# Tuning a nanobody against a Streptomyces carrier protein

The target is a carrier domain-containing protein from Streptomyces: MGTVSKQELAKRVKSVVVDALDLDMEASALADDMSLYSSTLKMDSMTLLHLLVTFEGEFDIEIDDEIVMNANLDTVHSLVNLVWGVVSTRDAEPVPVAARDGLEG

The starting binder is a nanobody, numbered sequentially rather than by an antibody scheme: QVQLVESGGGLVQPGGSLRLSCAASGSISSFRLVGWYRQAPGEQRESVASMLRSGLAMYADSVKGRFTISRDNAKNTVALQMNSLKPEDTAVYYCHAVERLGNTVDEYWGQGTQVTVSS

Predicted starting complex, target first:
């Protein structure tokens, strides 16, 4: 399915973050610029690995280990971008590219 | 239902070495990641080392250069080689695995093996 918008995917990513980290907050309250290392999220390498595997299951994707090890993940937005990049590559099909043309380059 | 069983713990002098082993009841090639945690009395469980499916490893700062995680697909085991052991490494060590089969993601924990570093 190559029609999922980045906006809709971002909502799902935030919901997974709240649920996987067992946070007492609404997913909509995760600001894009919120630091993963903030007192709210307290991301460490093991938690990040677990979260990325959870995204793999949720979105039915495979995140290459080298992407994981080399990613400069620092904000909620960076998680969204990583997942979007993998999902959009998987969903690339011979369909009109209007949705891609509307995105920042 | 994967079972993880740790072994290899024991008593060792400071500066010594131990090798922990974790046997899995299923194929370890299905594990998305494997790792080792430890917990000392009165402390929270902390991550020690993890290994991704590709073999890439990550370590806690407190053990870098002293501990090495590895796996042996033929024996269905994950190991933690612990060198230059210090009294602060004293803890129960737990094997940990995350398995992904399609859309299913499951976590597994062993029962733990005691490591004591003392003269």

Every structure and binding change described here is a computational prediction, not a measurement.

## The CDR loops along the target's helices

Computationally, the binder carrying S54G and E107D binds more favorably than the starting design. In CDR2, glycine gives up the serine's hydrogen bonds to target D65, but the backbones of binder G55 and L56 take over that role, and L56 reaches target V68. In CDR3, D107 adds a hydrogen bond to target H50. Glycine's flexibility may help the loop settle around the carboxylate, though either substitution could account for the gain. This candidate becomes the incumbent, the design on which new substitutions are made.

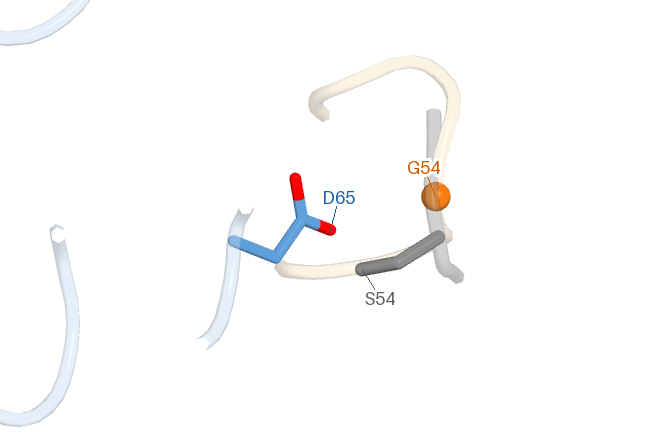
S54G beside target D65, with the old side chain in gray, the new residue in orange and the target in blue. Each close-up shows one of several predicted models, with close polar atoms joined by dashes; the text counts only contacts that most of the models share.

When R32H, S50I, M58K and V105T are introduced into the incumbent, predicted binding declines sharply. No reliable pose emerges, so the cause is uncertain. In the incumbent, R32 forms a salt bridge with target E56 and a hydrogen bond to the backbone of target I63, which a shorter, mostly neutral histidine would probably struggle to keep. The set is discarded.

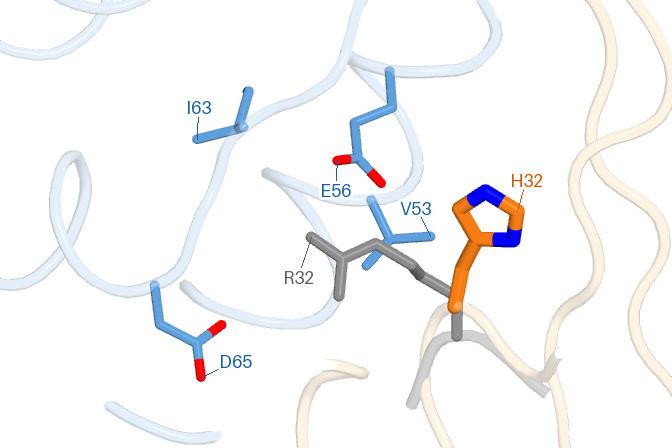
R32H with target V53, E56, I63 and D65.

The outcome of L56F, M58K, E99R and N103L is a large predicted loss of binding. This candidate also cannot be placed with confidence and is dropped. Both unplaced sets include M58K, which would put a positive charge where methionine lies against target S45 and L49, but neither isolates it.

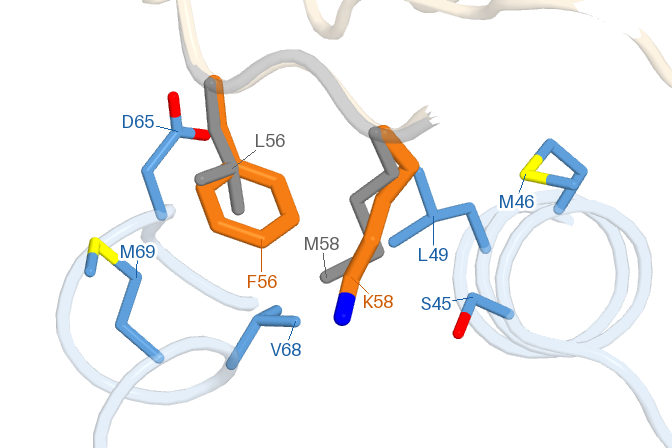
M58K and L56F laid onto the earlier pose, near target S45, L49, D65 and M69.

V98M makes modelled binding stronger. The binder's valine only grazes target H50 and V53, whereas methionine rests against both. A longer, flexible nonpolar side chain seems to close a gap between CDR3 and this helix. Although binder R32 loses its packing against target E56, M98 is carried forward.

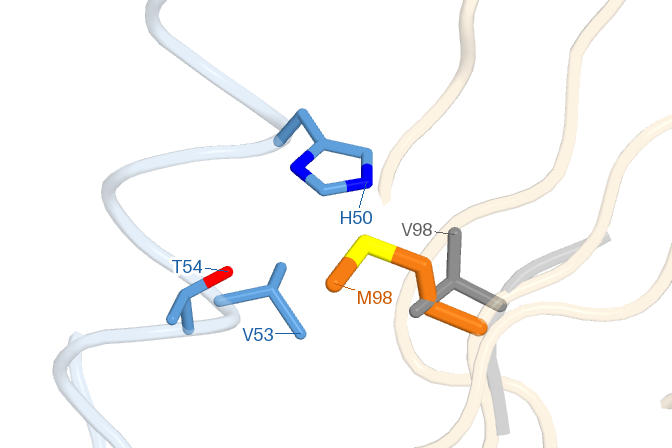
V98M facing target H50, V53 and T54.

## The acidic stretch around target D60 and E62

In the prediction, the binder carrying R53H binds far more favorably than the incumbent. Arginine's salt bridge to target E62 disappears, and histidine merely brushes target D65. Next door, binder L52 gains contact with target V68, while binder R100 loses contact with target G57. The smaller residue may let CDR2 sit more snugly, but the contacts do not fully explain so large a gain. H53 is kept.

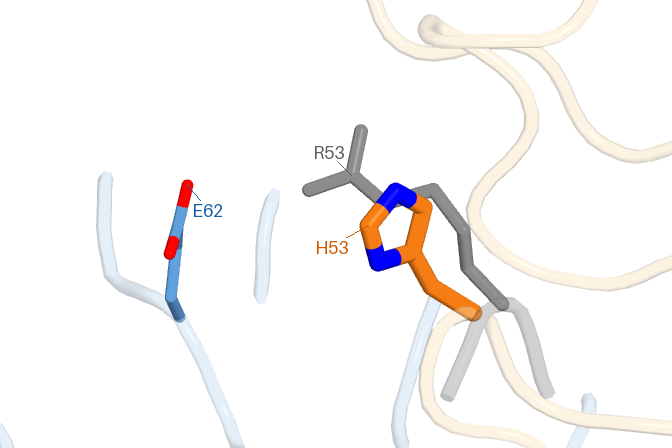
R53H near target E62.

When M58E, R100K, N103G and D107E enter the incumbent, predicted binding improves. Binder E58 still lies against target S45 and L49, and E107 retains the hydrogen bond to target H50. K100 keeps the salt bridge to target D60 but loses arginine's hydrogen bonds to the target backbone, while G103 stays peripheral. The gains appear elsewhere: binder R32 pairs with target D64, and binder V105 settles against target V53 and G57. That suggests a better overall fit, attributable to no single substitution, and the whole set is adopted.

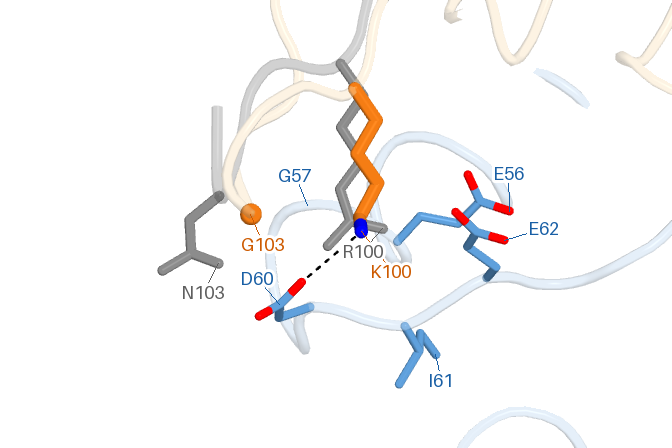
R100K and N103G with target E56, G57, D60, I61 and E62.

The computed outcome of S50R, G54A, L56I and V105I is a steep loss of binding. There is no trustworthy pose to interpret. Arginine may crowd target M46, which the small serine touches, and the changes at binder positions 54 and 56 could distort the turn holding target D65. The incumbent stays.

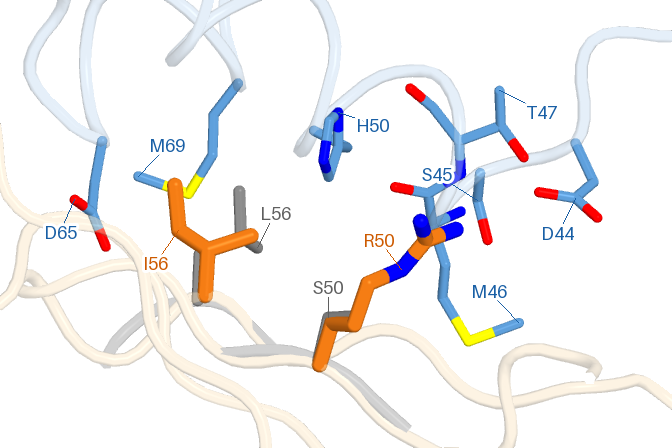
L56I and S50R laid onto the earlier pose, near target M46, H50, D65 and M69.

Together, H53R, L56F, K100R and G103R make predicted binding much weaker. Binder R100 recovers its hydrogen bonds to the target backbone, but F56 reaches target L49 while losing its backbone bond to target D65. Binder R103 bonds to the backbone of target E58, yet sits close to the like charge of target R12. That repulsion and the reversal of the helpful R53H are both plausible costs, and the candidate is set aside.

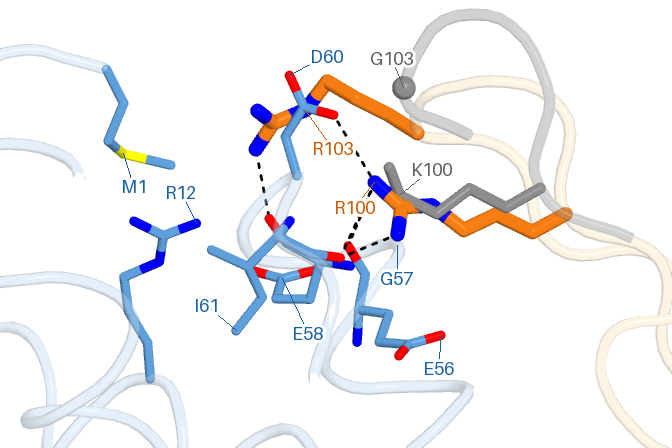
K100R and G103R with target R12, E56, E58, D60 and I61.

Computationally, the binder carrying G103D binds comparably to the incumbent. Aspartate makes fuller contact with target D60 than glycine does, while binder V105 slips off target V53. Contact between two acids probably offers little, and G103 remains.

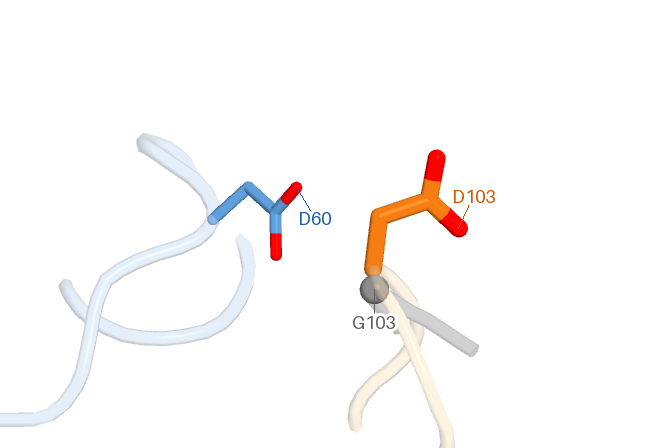
G103D beside target D60.

## CDR2 and the surface from target M46 to D65

When L52N and Y59L are introduced, modelled binding falls a long way. Binder position 59 skims target S45 and M46 either way. L52, however, nestles among target L49, D65 and V68, and asparagine exchanges that packing for a hydrogen bond to D65. Binder G54 and G55 also lose their backbone bonds to that aspartate. Losing the nonpolar anchor is the likelier cause, and neither substitution is kept.

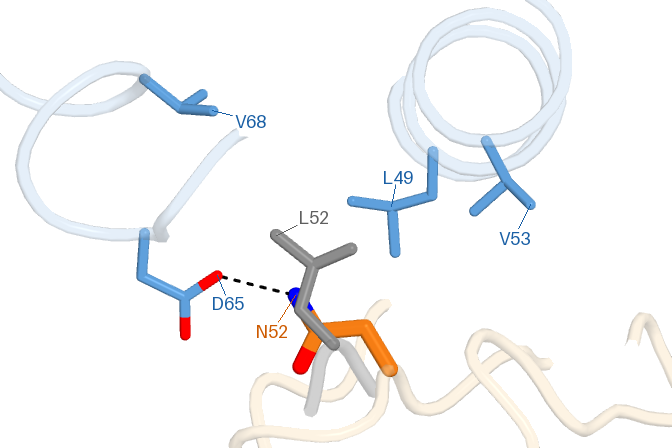
L52N among target L49, V53, D65 and V68.

The outcome of G55N with V105F is a major loss of predicted binding. The pose is too uncertain to read. In the incumbent, V105 already lies against target V53 and G57, so a phenyl ring may not fit, though an effect of asparagine on the CDR2 turn cannot be excluded. The pair is dropped.

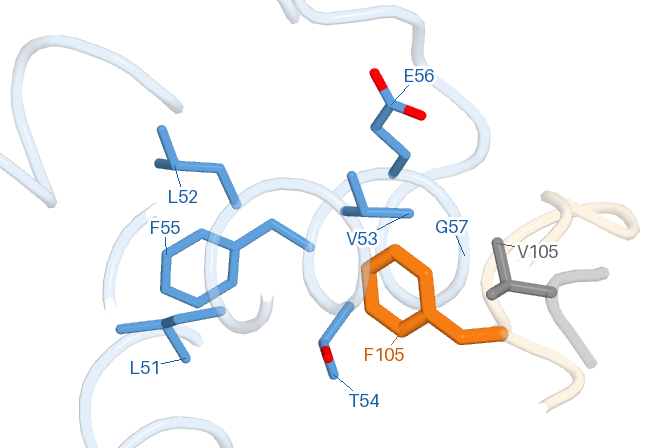
V105F laid onto the earlier pose, beside target V53, T54, E56 and G57.

S50R and G55S make computed binding far weaker. Despite its size, binder R50 has only glancing contact with target M46 and L49, and binder S47 loses its hold on M46 too. S55 lacks glycine's backbone bond to target D65. Arginine may be propping the surfaces apart, but both sites suffer, and the incumbent stands.

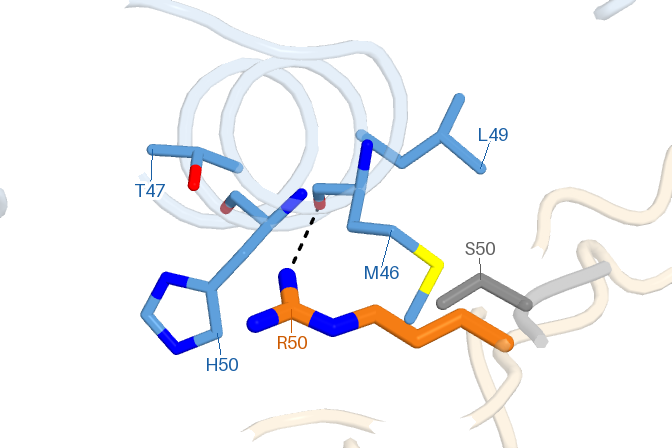
S50R with target M46, T47, L49 and H50.

In the model, the binder carrying H53D binds less favorably than the incumbent. Where histidine lightly touches target D65, aspartate brings a like charge close, and binder L52 loses contact with target V68. Repulsion is a reasonable explanation, apparently outweighing a new salt bridge from binder K100 to target E56. H53 stays, having now outperformed both a positive and a negative residue.

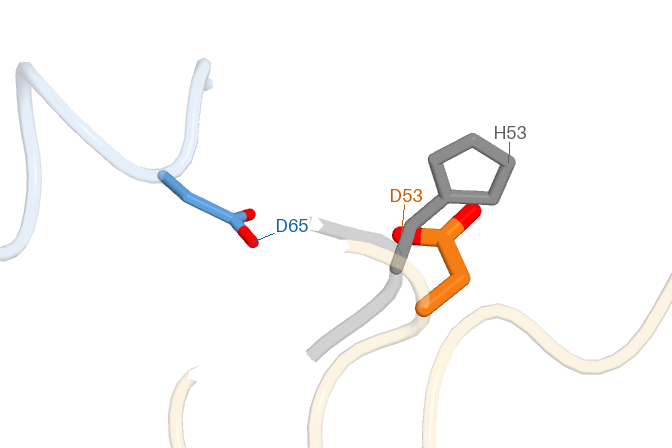
H53D near target D65.

When G55R is introduced, predicted binding holds steady. Arginine makes the same backbone hydrogen bond to target D65 as glycine, which suggests that this position can accept a side chain as long as its backbone stays engaged. With nothing gained, G55 is retained.

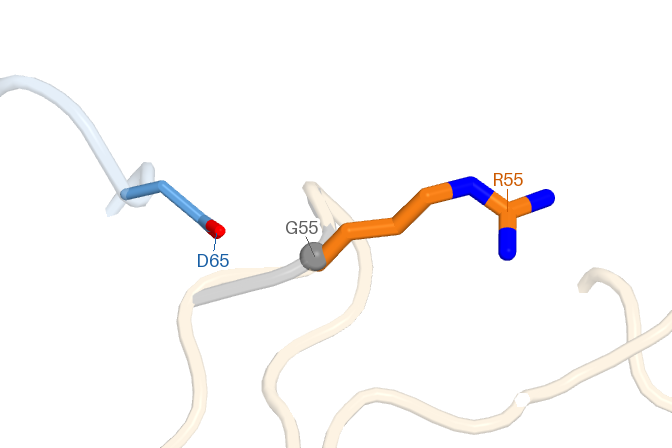
G55R beside target D65.

The expected outcome of F31L, H53R, L56F and E58Q is a loss of binding. Binder position 31 has no lasting contact in either form, and Q58 adds a hydrogen bond to target S45. F56 again reaches target L49 and loses the backbone bond to target D65, while binder R32 loses its salt bridge to target D64. Those losses or the return of R53 could be responsible. The incumbent is unchanged.

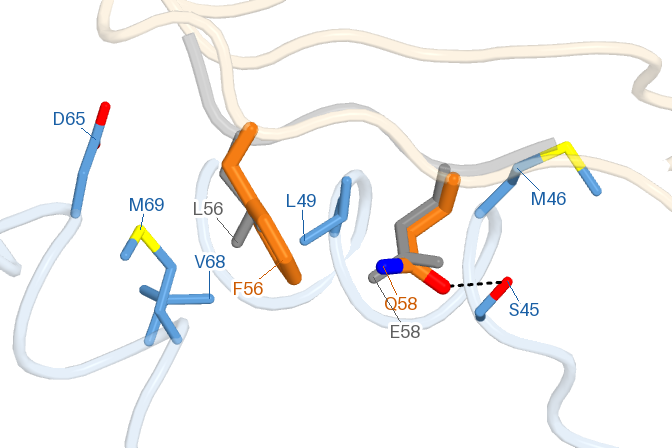
L56F and E58Q with target S45, L49, D65, V68 and M69.

L52V and G54I make predicted binding much weaker. Valine keeps contact with target L49 and D65 but falls short of target V68. Isoleucine presses against D65, and the backbone bonds from binder positions 54 and 55 vanish. Staying hydrophobic may not be enough at 52, and a branched residue may strain the turn at 54. Neither is adopted.

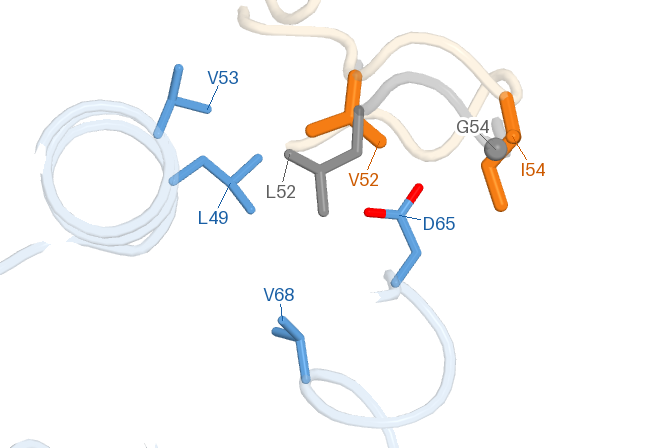
L52V and G54I with target L49, V53, D65 and V68.

Computationally, the binder carrying S50H and L56P binds far less favorably than the incumbent. Proline has no amide hydrogen to donate, and position 56 loses its backbone bond to target D65 along with its contact with target V68. Binder G55 also lets go of D65, while the new histidine makes less contact with target M46 than serine does. Either change could be costly, and both are discarded.

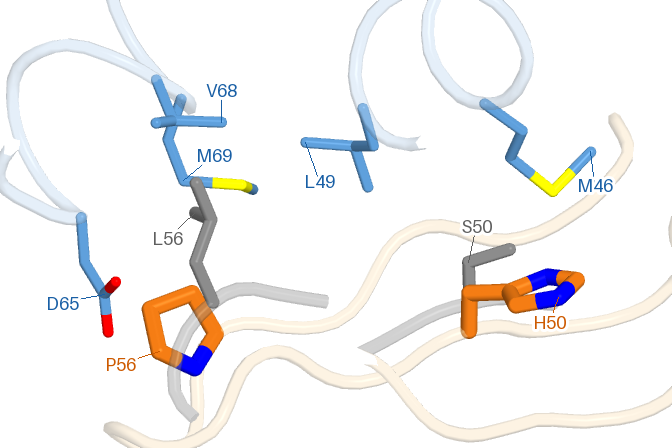
L56P and S50H with target M46, L49, D65, V68 and M69.

When S50D and G55N enter the incumbent, predicted binding drops steeply. The nanobody adopts a different pose: D50 hydrogen-bonds to target S45 instead of resting on target M46, and N55 meets target M69 instead of bonding to target D65. These new contacts seem to be poor replacements for the earlier arrangement, which is retained.

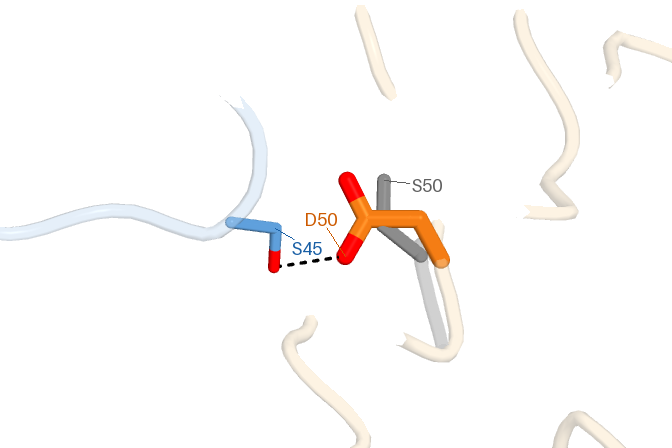
S50D beside target S45, with the old binder laid onto the new pose.

## The helix face at target L49 and H50

The outcome of L33R, L52R, H96Y and E107D is a large computed loss of binding. Binder R33 keeps contact with target L49 and H50 and adds V53. Binder R52 forms salt bridges with target E56 and D65 but no longer reaches V68. D107 loses its grip on target H50, Y96 remains marginal, and binder R32 is separated from target D64. The new salt bridges may not repay the cost of burying charges where leucines sat, although no substitution is tested alone. The candidate is rejected.

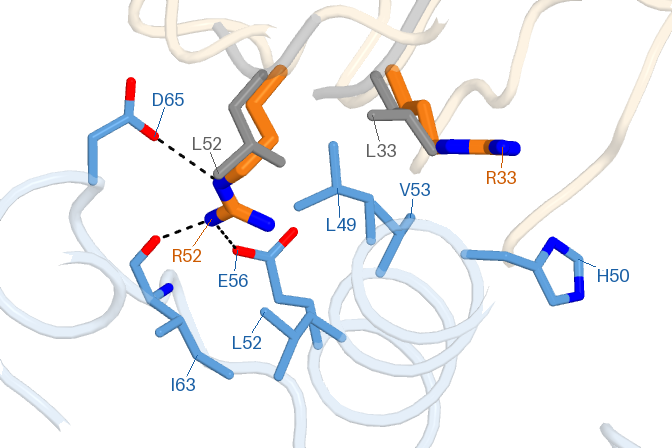
L52R and L33R with target L49, H50, V53, E56, I63 and D65.

## The interface as a whole

The best design carries R53H, S54G, M58E, V98M, R100K and N103G, with position 107 back at its original glutamate. Its interface is modelled with confidence, and it is predicted to bind far better than the starting nanobody.

Its sequence is: QVQLVESGGGLVQPGGSLRLSCAASGSISSFRLVGWYRQAPGEQRESVASMLHGGLAEYADSVKGRFTISRDNAKNTVALQMNSLKPEDTAVYYCHAMEKLGGTVDEYWGQGTQVTVSS

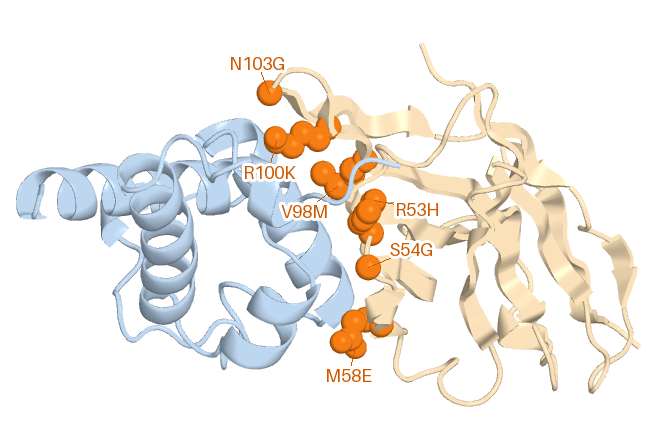
The final complex, with the target in pale blue, the binder in pale orange and side chains that differ from the start as orange spheres.

The predictions favor a binder that holds target D65 with the backbone of CDR2 positions 54 to 56. Glycine at 54 and leucine at 56 support that arrangement, while 55 accepts glycine or arginine. Beside the turn, histidine at 53 is preferred over arginine or aspartate, even though arginine can supply a salt bridge.

They also favor nonpolar side chains of suitable reach against the helices: binder L52 on target L49 and V68, L56 on target V68 and M69, L33 on target L49 and H50, M98 on target H50 and V53, and V105 on target V53 and G57. Charged residues complete the interface, with binder R32 pairing with target E56, E62 and D64, K100 pairing with target D60, and E107 hydrogen-bonding to target H50.

The predictions argue against replacing the binder's small S50 beside target M46, putting polar or shorter residues at 52, adding bulk at 54 or 105, and using proline or phenylalanine at 56. These warnings come from combined substitutions, so they are less certain than the preferences for H53 and M98. Across the candidates, an extra polar contact tends not to make up for lost nonpolar packing or a loosened backbone grip on target D65.